Replacements in a minibinder against Cotesia teratocyte apolipoprotein D-like protein

Target sequence: MNSFIVIFGIIVAAYGEDHSSALRDGPCPDIKNALSIDIAKFSGNWYGAKENSLDILGRVNCSLLTLQRHGADQWAVLYSGISRKTNERLSVTATAKIVDQKTTIVNYNTNSSVPLVKTYWVMSTDYIHKAIVVSCEQIRSQHQLQIWSNKRRPKDCLSDDDEEDLASAMKSLGINEIMTPINQTGCVYY

Starting design: MYIYSSKQARAMLRELRRMTREFAAKARAASSPQHAEQRRDDRGAYRMFRREERRVERALRRR

Computed backbone of the complex, before any changes:
Amino acid sequence: MNSFIVIFGIIVAAYGEDHSSALRDGPCPDIKNALSIDIAKFSGNWYGAKENSLDILGRVNCSLLTLQRHGADQWAVLYSGISRKTNERLSVTATAKIVDQKTTIVNYNTNSSVPLVKTYWVMSTDYIHKAIVVSCEQIRSQHQLQIWSNKRRPKDCLSDDDEEDLASAMKSLGINEIMTPINQTGCVYY
Amino acid sequence: MYIYSSKQARAMLRELRRMTREFAAKARAASSPQHAEQRRDDRGAYRMFRREERRVERALRRR
């Protein structure tokens, strides 16, 4: 049997379902290139287009992030998707707060006694079509970087300019992992 | 929190009900004209969480 033929059934499953981004030595970098965002304009729906790593819901299709403005510096958050492992809908709520106009701290509501807090930066956006978002998590003496390409409309395809913007952000942060597309076809969001 | 089982779905439903009650109450409390922007934001959060609440309720009834 040629092992190459088996790669779609075995190797792809092993690589694509629970893969986290690589650990990097040292502290999270200072994300100096992050935008100061207009909270009102950034509010609303963002559909996932690509990701480099496992997200808090795991690997999902039909991902949808809804940012409902709540005051001058906060959003109420609903994040949902369809698990690629189980085909069940997953969702999580959170509170997001912008600190220093560039850094967003998100406290996810979990049923666990362990809090889940993540920090995000917007690297690029035109507010009405696309956004490039980065997160960094400190793990002892190392860190992990996550990056997403997001879109306002689920049926939109990323343009060549969108792909170039993503590649540029990845290069600036030294992110070399392969980006995994997020499937937005055939989805029910309501 | 995300949903993988009936236990997790019921836990999420409790959280969603708390959120919808909280924002409905906040919107009622922000009734004066000078709080219109805050009220709009609170109503938006209510609608977002209420829609998900209804979805989880429907999913649980079908099980």
């Amino acid at each position: 049997m040629n092992s190459f033929i088996v790669i779609f059934g075995i190797i792809v499953a092993a690589y694509g379902e629970d893969h986290s981004s690589a650990l990097r030595d040292g502290p999270c970098p200072d994300i100096k290139n992050a935008l100061s965002i207009d909270i009102a304009k950034f509010s609303g729906n963002w559909y996932g287009a690509k990701e480099n790593s496992l997200d808090i819901l795991g690997r999902v299709n039909c991902s949808l992030l809804t940012l409902q403005r709540h005051g001058a510096d906060q959003w109420a958050v609903l994040y949902s998707g369809i698990s690629r492992k189980t085909n069940e809908r997953l969702s999580v709520t959170a509170t997001a707060k912008i600190v220093d106009q560039k850094t967003t701290i998100v406290n996810y509501n979990t049923n666990s006694s362990v809090p889940l807090v993540k920090t995000y930066w917007v690297m690029s956006t035109d507010y009405i079509h696309k956004a490039i978002v980065v997160s960094c998590e400190q793990i002892r003496s190392q860190h992990q970087l996550q990056i997403w390409s997001n879109k306002r409309r689920p049926k939109d395809c990323l343009s060549d300019d969108d792909e170039e913007d993503l590649a540029s952000a990845m290069k600036s942060l030294g992110i070399n992992e392969i980006m995994t597309p997020i499937n937005q076809t055939g989805c029910v969001y309501y | 929190m995300y949903i993988y089982s009936s236990k997790q779905a019921r836990a999420m439903l409790r959280e969603l009900r708390r959120m919808t009650r909280e924002f409905a109450a906040k919107a009622r409390a922000a009734s004066s004209p000078q709080h219109a922007e805050q009220r709009r934001d609170d109503r938006g959060a209510y609608r977002m969480f209420r829609r998900e609440e209804r979805r989880v309720e429907r999913a649980l009834r079908r099980r």

The starting design has 63 residues, with an N-terminal loop and two helices lying against the target's strands. The loop makes backbone hydrogen bonds to target S91 and N109. From helix 1, M12 rests on target V92, E15 on target N109 and F23 on target H70. From helix 2, M48 covers target T66, Q68 and A76 to L78, F49 meets target A76 and T93, and E52 pairs with target R89. All structures here are modeled, so every effect on binding is a prediction. Each mutant is built on the best design so far, the parent sequence.

1. Entry for the F49->L mutant. Predicted verdict: greatly impaired binder. The phenylalanine lies against target A76 and T93, whereas leucine only grazes T93. The shorter side chain probably cannot span this patch as the ring does.

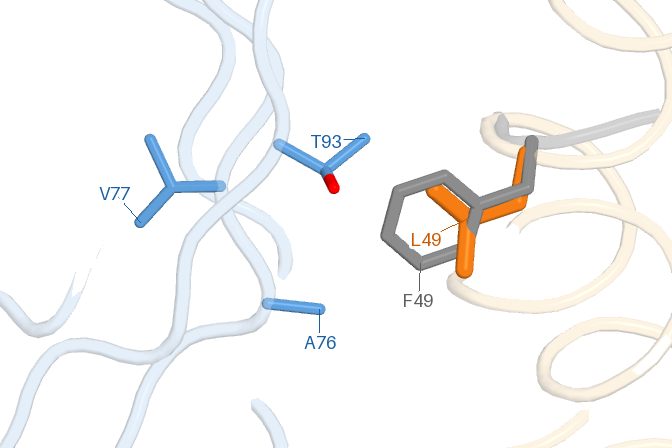
F49->L beside target A76, V77 and T93, with the old side chain gray, the new one orange and target residues blue. Each close-up shows one of several predicted models, with close polar atoms joined by dashes; some don't hold up in repeat predictions, and the text doesn't count them.

2. For K26->S/M48->I/E52->I, predicted affinity relative to the parent sequence falls steeply. Binder I48 gives up methionine's broad footprint and just brushes target Q68. Binder I52 touches target L78 and Y190 but loses the salt bridge to R89 and hydrogen bond to S91. Position 26 remains marginal. The pose shifts, and no single replacement can be blamed.

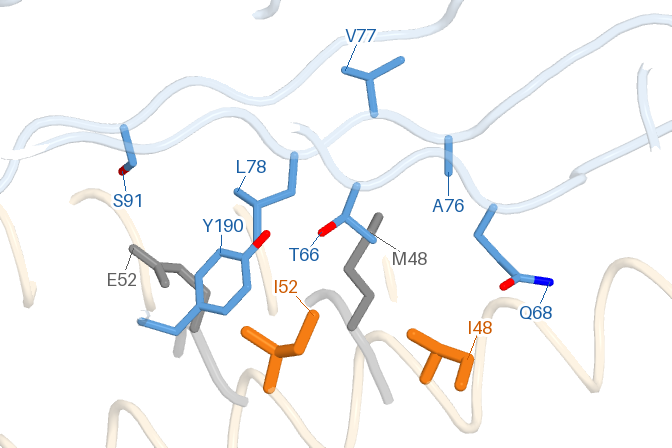
M48->I and E52->I with target T66, Q68, L78, S91 and Y190.

3. Change: A45->Q. Predicted effect on the binder's hold: much looser. The alanine sits in faint contact with target Q68 and A76, and the mutant has no reliable pose. There may be room for little more than a methyl group here.

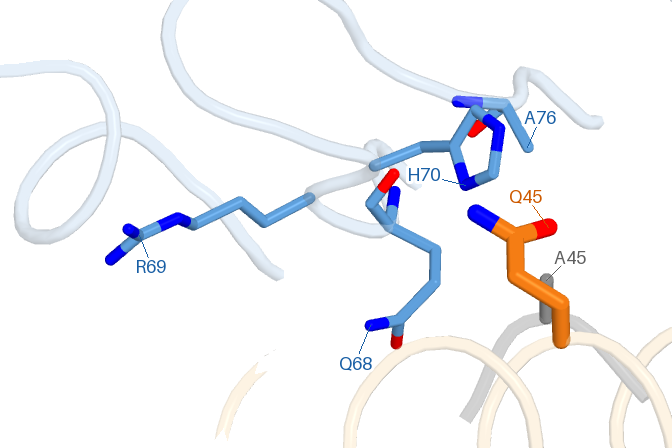
A45->Q, overlaid on the parent pose, with target Q68, H70 and A76.

4. A11->N/F49->Y leaves the predicted hold tighter than the parent's. Position 11 hardly reaches target N111 before or after. Binder Y49 keeps the ring contacts with target A76 and T93, adds V77, and hydrogen-bonds to the target backbone at V77 and A94. Its hydroxyl is the likely source of the gain, though it is not tested alone. Both replacements enter the parent sequence.

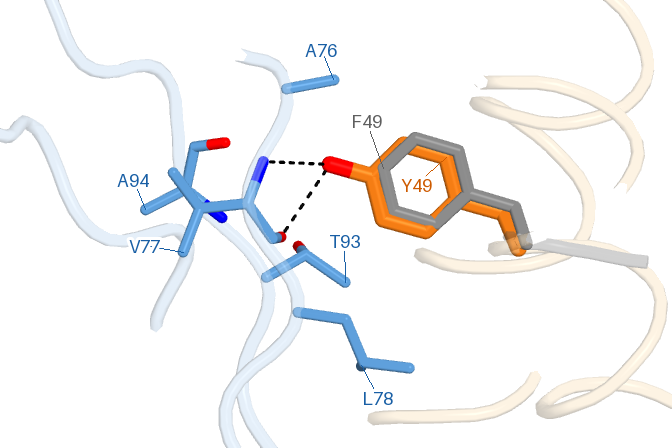
F49->Y with target A76, V77, T93 and A94.

5. Entry for the N11->K/F23->L/M48->S mutant. Predicted verdict: severely impaired binder. No dependable pose emerges. Binder N11 is peripheral, but F23 leans on target H70 and M48 covers the patch around target L78, so shrinking these two plausibly removes needed packing.

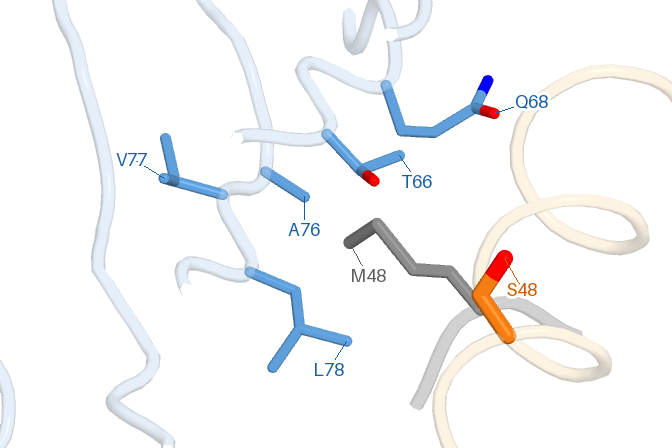
M48->S, overlaid on the parent pose, with target T66, Q68 and A76 to L78.

6. For I3->K/E15->Y/R51->D, predicted affinity stays about level. Binder K3 forms a salt bridge with target E88 where isoleucine made little contact. Binder Y15 still rests on target N109 but lacks the hydrogen bond, and D51 drops arginine's contact with target Y190. The pose moves, and gains and losses may cancel. The parent sequence stands.

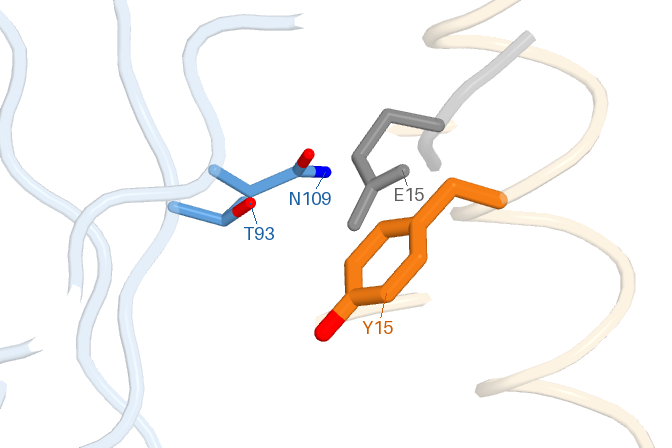
E15->Y with target T93 and N109.

7. Change: M12->F/M48->F/E52->M. Predicted effect on the hold: tighter. Binder F12 keeps methionine's contacts with target S91 and V92 and extends to L78 and Y190. Binder F48 covers the same patch as before. Binder M52 trades its bonds to target R89 and S91 for packing against Y190, while staying on L78. Together they seem to build a hydrophobic cluster around target L78, and all three are carried forward.

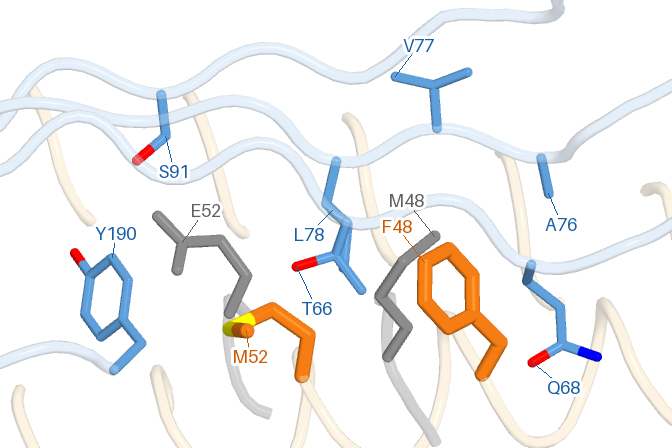
M48->F and E52->M with target T66, Q68, L78, S91 and Y190.

8. L16->A/R18->M leaves the predicted hold far looser, with no trustworthy pose. In the parent, binder L16 only skims target L78 and T93, and R18 skims target N109. Such light contacts do not explain the loss; leucine may also support the binder's own fold.

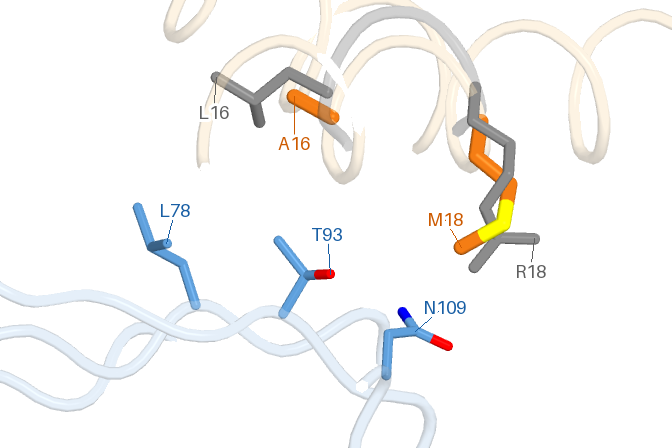
L16->A and R18->M with target L78, T93 and N109.

9. Entry for the E15->Q/M52->V mutant. Predicted verdict: greatly impaired binder. Binder Q15 hydrogen-bonds to target T93, including its backbone, but loses glutamate's link to N109. Binder V52 still meets target L78 and Y190, although Y49 slips off L78. This mutant alone cannot separate the two effects.

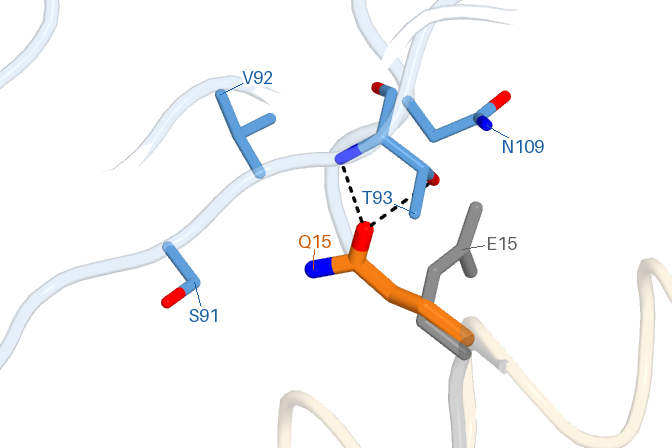
E15->Q with target S91, V92, T93 and N109.

10. For Q8->D/A45->K/A59->I, predicted affinity falls sharply, and the pose is unresolved. In the parent, binder Q8 touches target L90, A45 lies near target H70 and A76, and A59 near target Y190. Crowding at 45 is a suspect, given mutant 3.

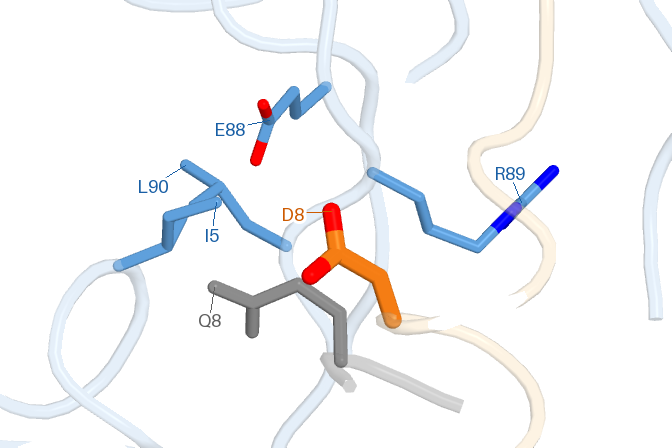
Q8->D with target E88, R89 and L90.

11. Change: D42->E. Predicted effect on the hold: neither tighter nor looser. Either carboxylate hydrogen-bonds to target H70, so the extra methylene appears tolerated. Binder A45 settles against H70 without evident benefit. The parent sequence keeps D42.

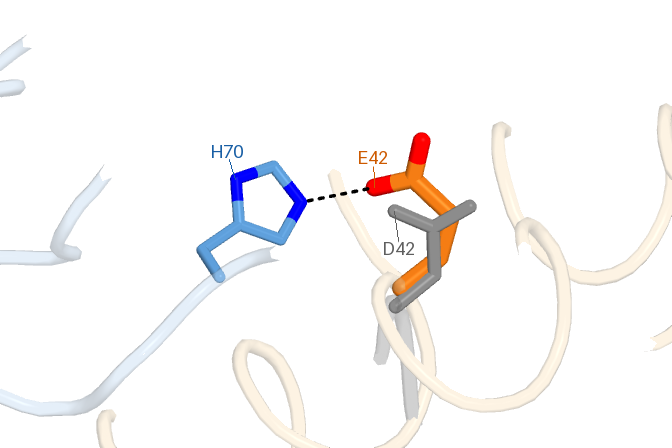
D42->E with target H70.

12. D42->S/A45->L/F48->P leaves the predicted hold much looser, and no credible pose remains. The mutant removes the carboxylate facing target H70, enlarges position 45, and swaps the ring on target L78 for proline, which tends to break helices. Any of these could contribute.

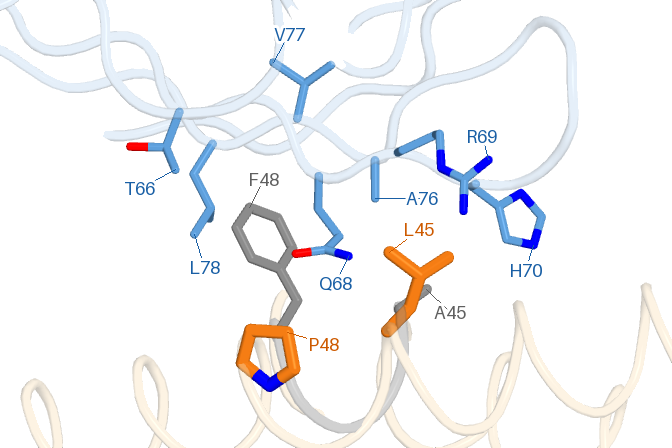
A45->L and F48->P, overlaid on the parent pose, with target Q68, H70, A76 and L78.

13. Entry for the E15->Q mutant. Predicted verdict: improved binder. Glutamate hydrogen-bonds to target T93 and N109. Glutamine keeps a bond to T93, reaches the target backbone at S91 and T93, lies against V92, and bonds to N109 through backbone. An amide can donate hydrogen bonds as well as accept them, which probably suits exposed strand backbone. Q15 joins the parent sequence, and the loss in mutant 9 now points to M52->V, perhaps because valine is shorter and less suited to a helix.

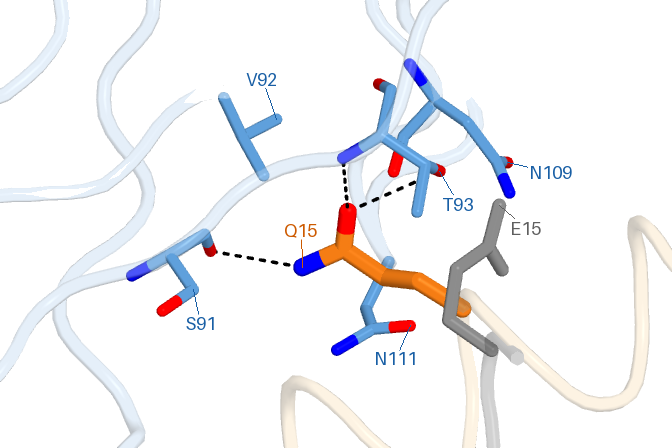
E15->Q with target S91, V92, T93, N109 and N111.

14. For L16->W, predicted affinity drops steeply. Leucine now sits against target T93, while the tryptophan mutant finds no convincing pose. The indole is probably too bulky for this space.

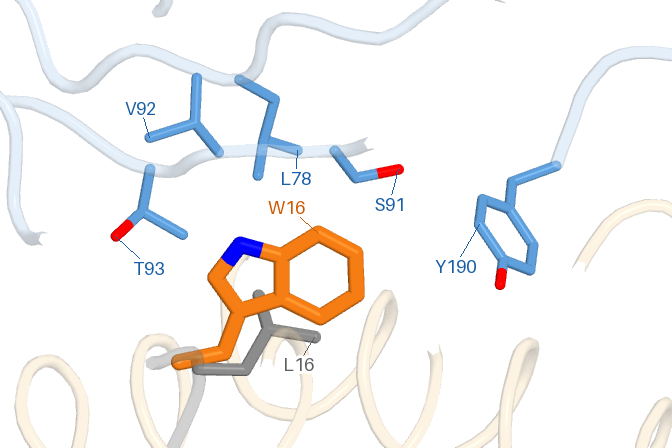
L16->W, overlaid on the parent pose, with target L78, V92 and T93.

15. Change: A9->L/F23->L/F48->Y. Predicted effect on the hold: far looser. The pose becomes uncertain. Binder A9 lies just at target Y190, F23 rests on target H70 and T95, and F48 covers the patch around target L78. Added bulk, a lost ring or a poorly accommodated hydroxyl could each matter; F23->L also appears in mutant 5, but never alone.

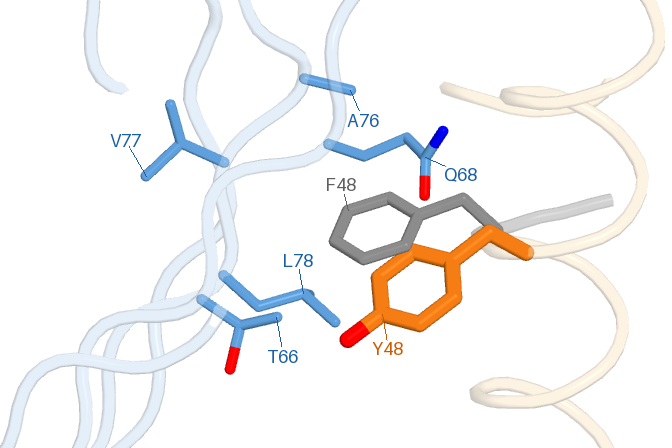
F48->Y, overlaid on the parent pose, with target T66, Q68 and A76 to L78.

16. F12->D leaves the predicted hold looser. The ring spans target L78, S91 to T93 and Y190. Aspartate instead forms a salt bridge with target R89 and a hydrogen bond with S91, and the binder's N-terminal loop changes contacts. These polar bonds apparently do not repay the lost packing.

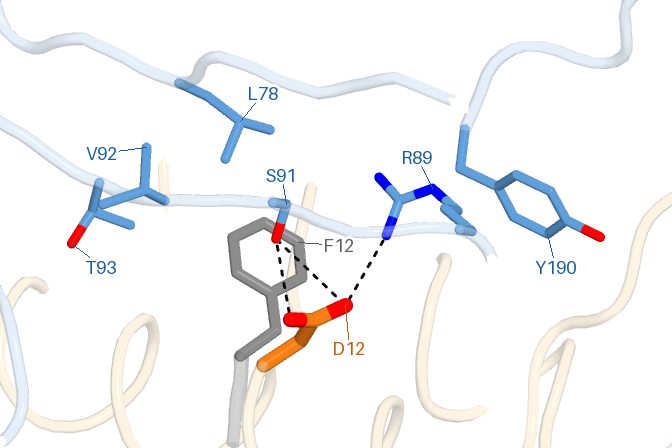
F12->D with target L78, R89, S91, V92, T93 and Y190.

17. Entry for the L16->V/Y49->P mutant. Predicted verdict: severely impaired binder. No reliable pose is found. Valine shortens the side chain facing target T93. Proline removes the ring and its hydrogen bonds to target V77 and A94, and may distort helix 2.

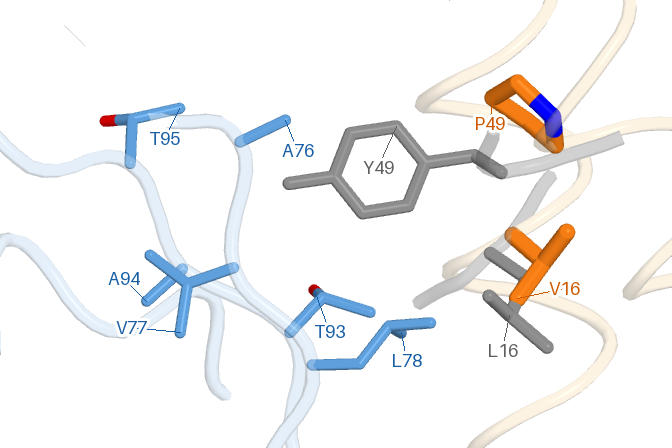
L16->V and Y49->P, overlaid on the parent pose, with target V77, L78, T93 and A94.

18. For Q8->S/F12->I/R18->K, predicted affinity falls a long way. Binder S8 stays on target E88 and bonds to the R89 backbone, but leaves L90. Binder I12 retains only target S91 and V92. Binder K18 makes no lasting contact, whereas arginine hydrogen-bonds to target N109, T110 and N111. Losses at 12 and 18 probably both count.

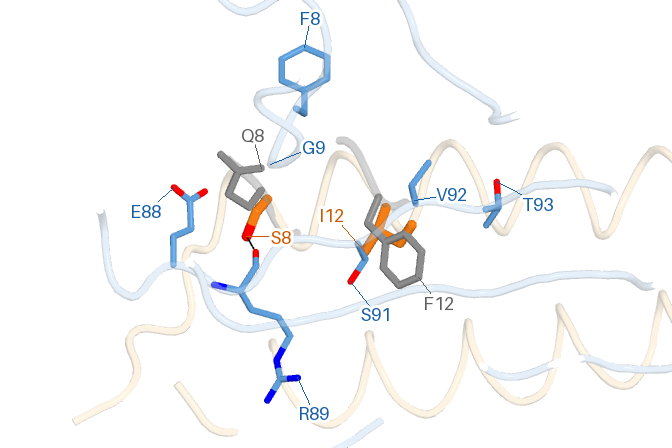
Q8->S and F12->I with target E88, R89, S91, V92 and T93.

The best design overall is mutant 13, which carries A11->N/M12->F/E15->Q/M48->F/F49->Y/E52->M. It has a confidently modeled interface and is predicted to bind far better than the start.

Final sequence: MYIYSSKQARNFLRQLRRMTREFAAKARAASSPQHAEQRRDDRGAYRFYRRMERRVERALRRR

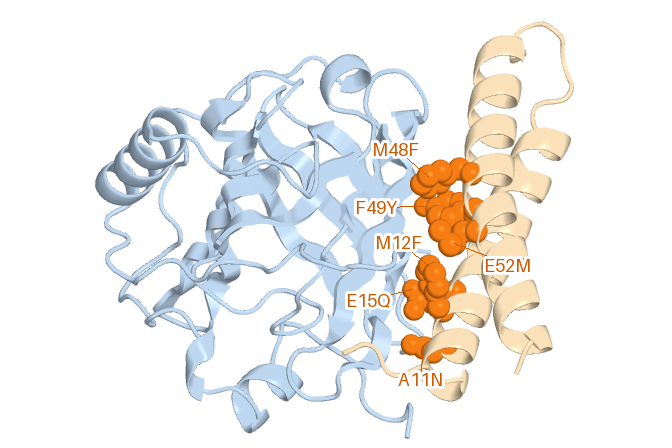
The final complex, with the target pale blue, the binder pale orange and side chains that differ from the start as orange spheres.

The predictions favor a binder that covers target L78 and its neighbors with large hydrophobic side chains: phenylalanine at binder 12 and 48, and methionine at 52, though these arrived together. They also favor hydrogen bonds to the target's strand backbone, from tyrosine at binder 49 to V77 and A94, and from glutamine at binder 15 to S91 and T93. Around this center, the best model keeps binder L16 on target T93, R18 on the target's N109 to N111 loop, and F23 and D42 at target H70; glutamate serves equally at 42.

The predictions disfavor enlarging binder A45, placing tryptophan at 16, losing the ring at 49, shortening 52 to valine, and trading the packing at 12 for a salt bridge. Proline in helix 2 also appears unfavorable, although it is seen only alongside other replacements.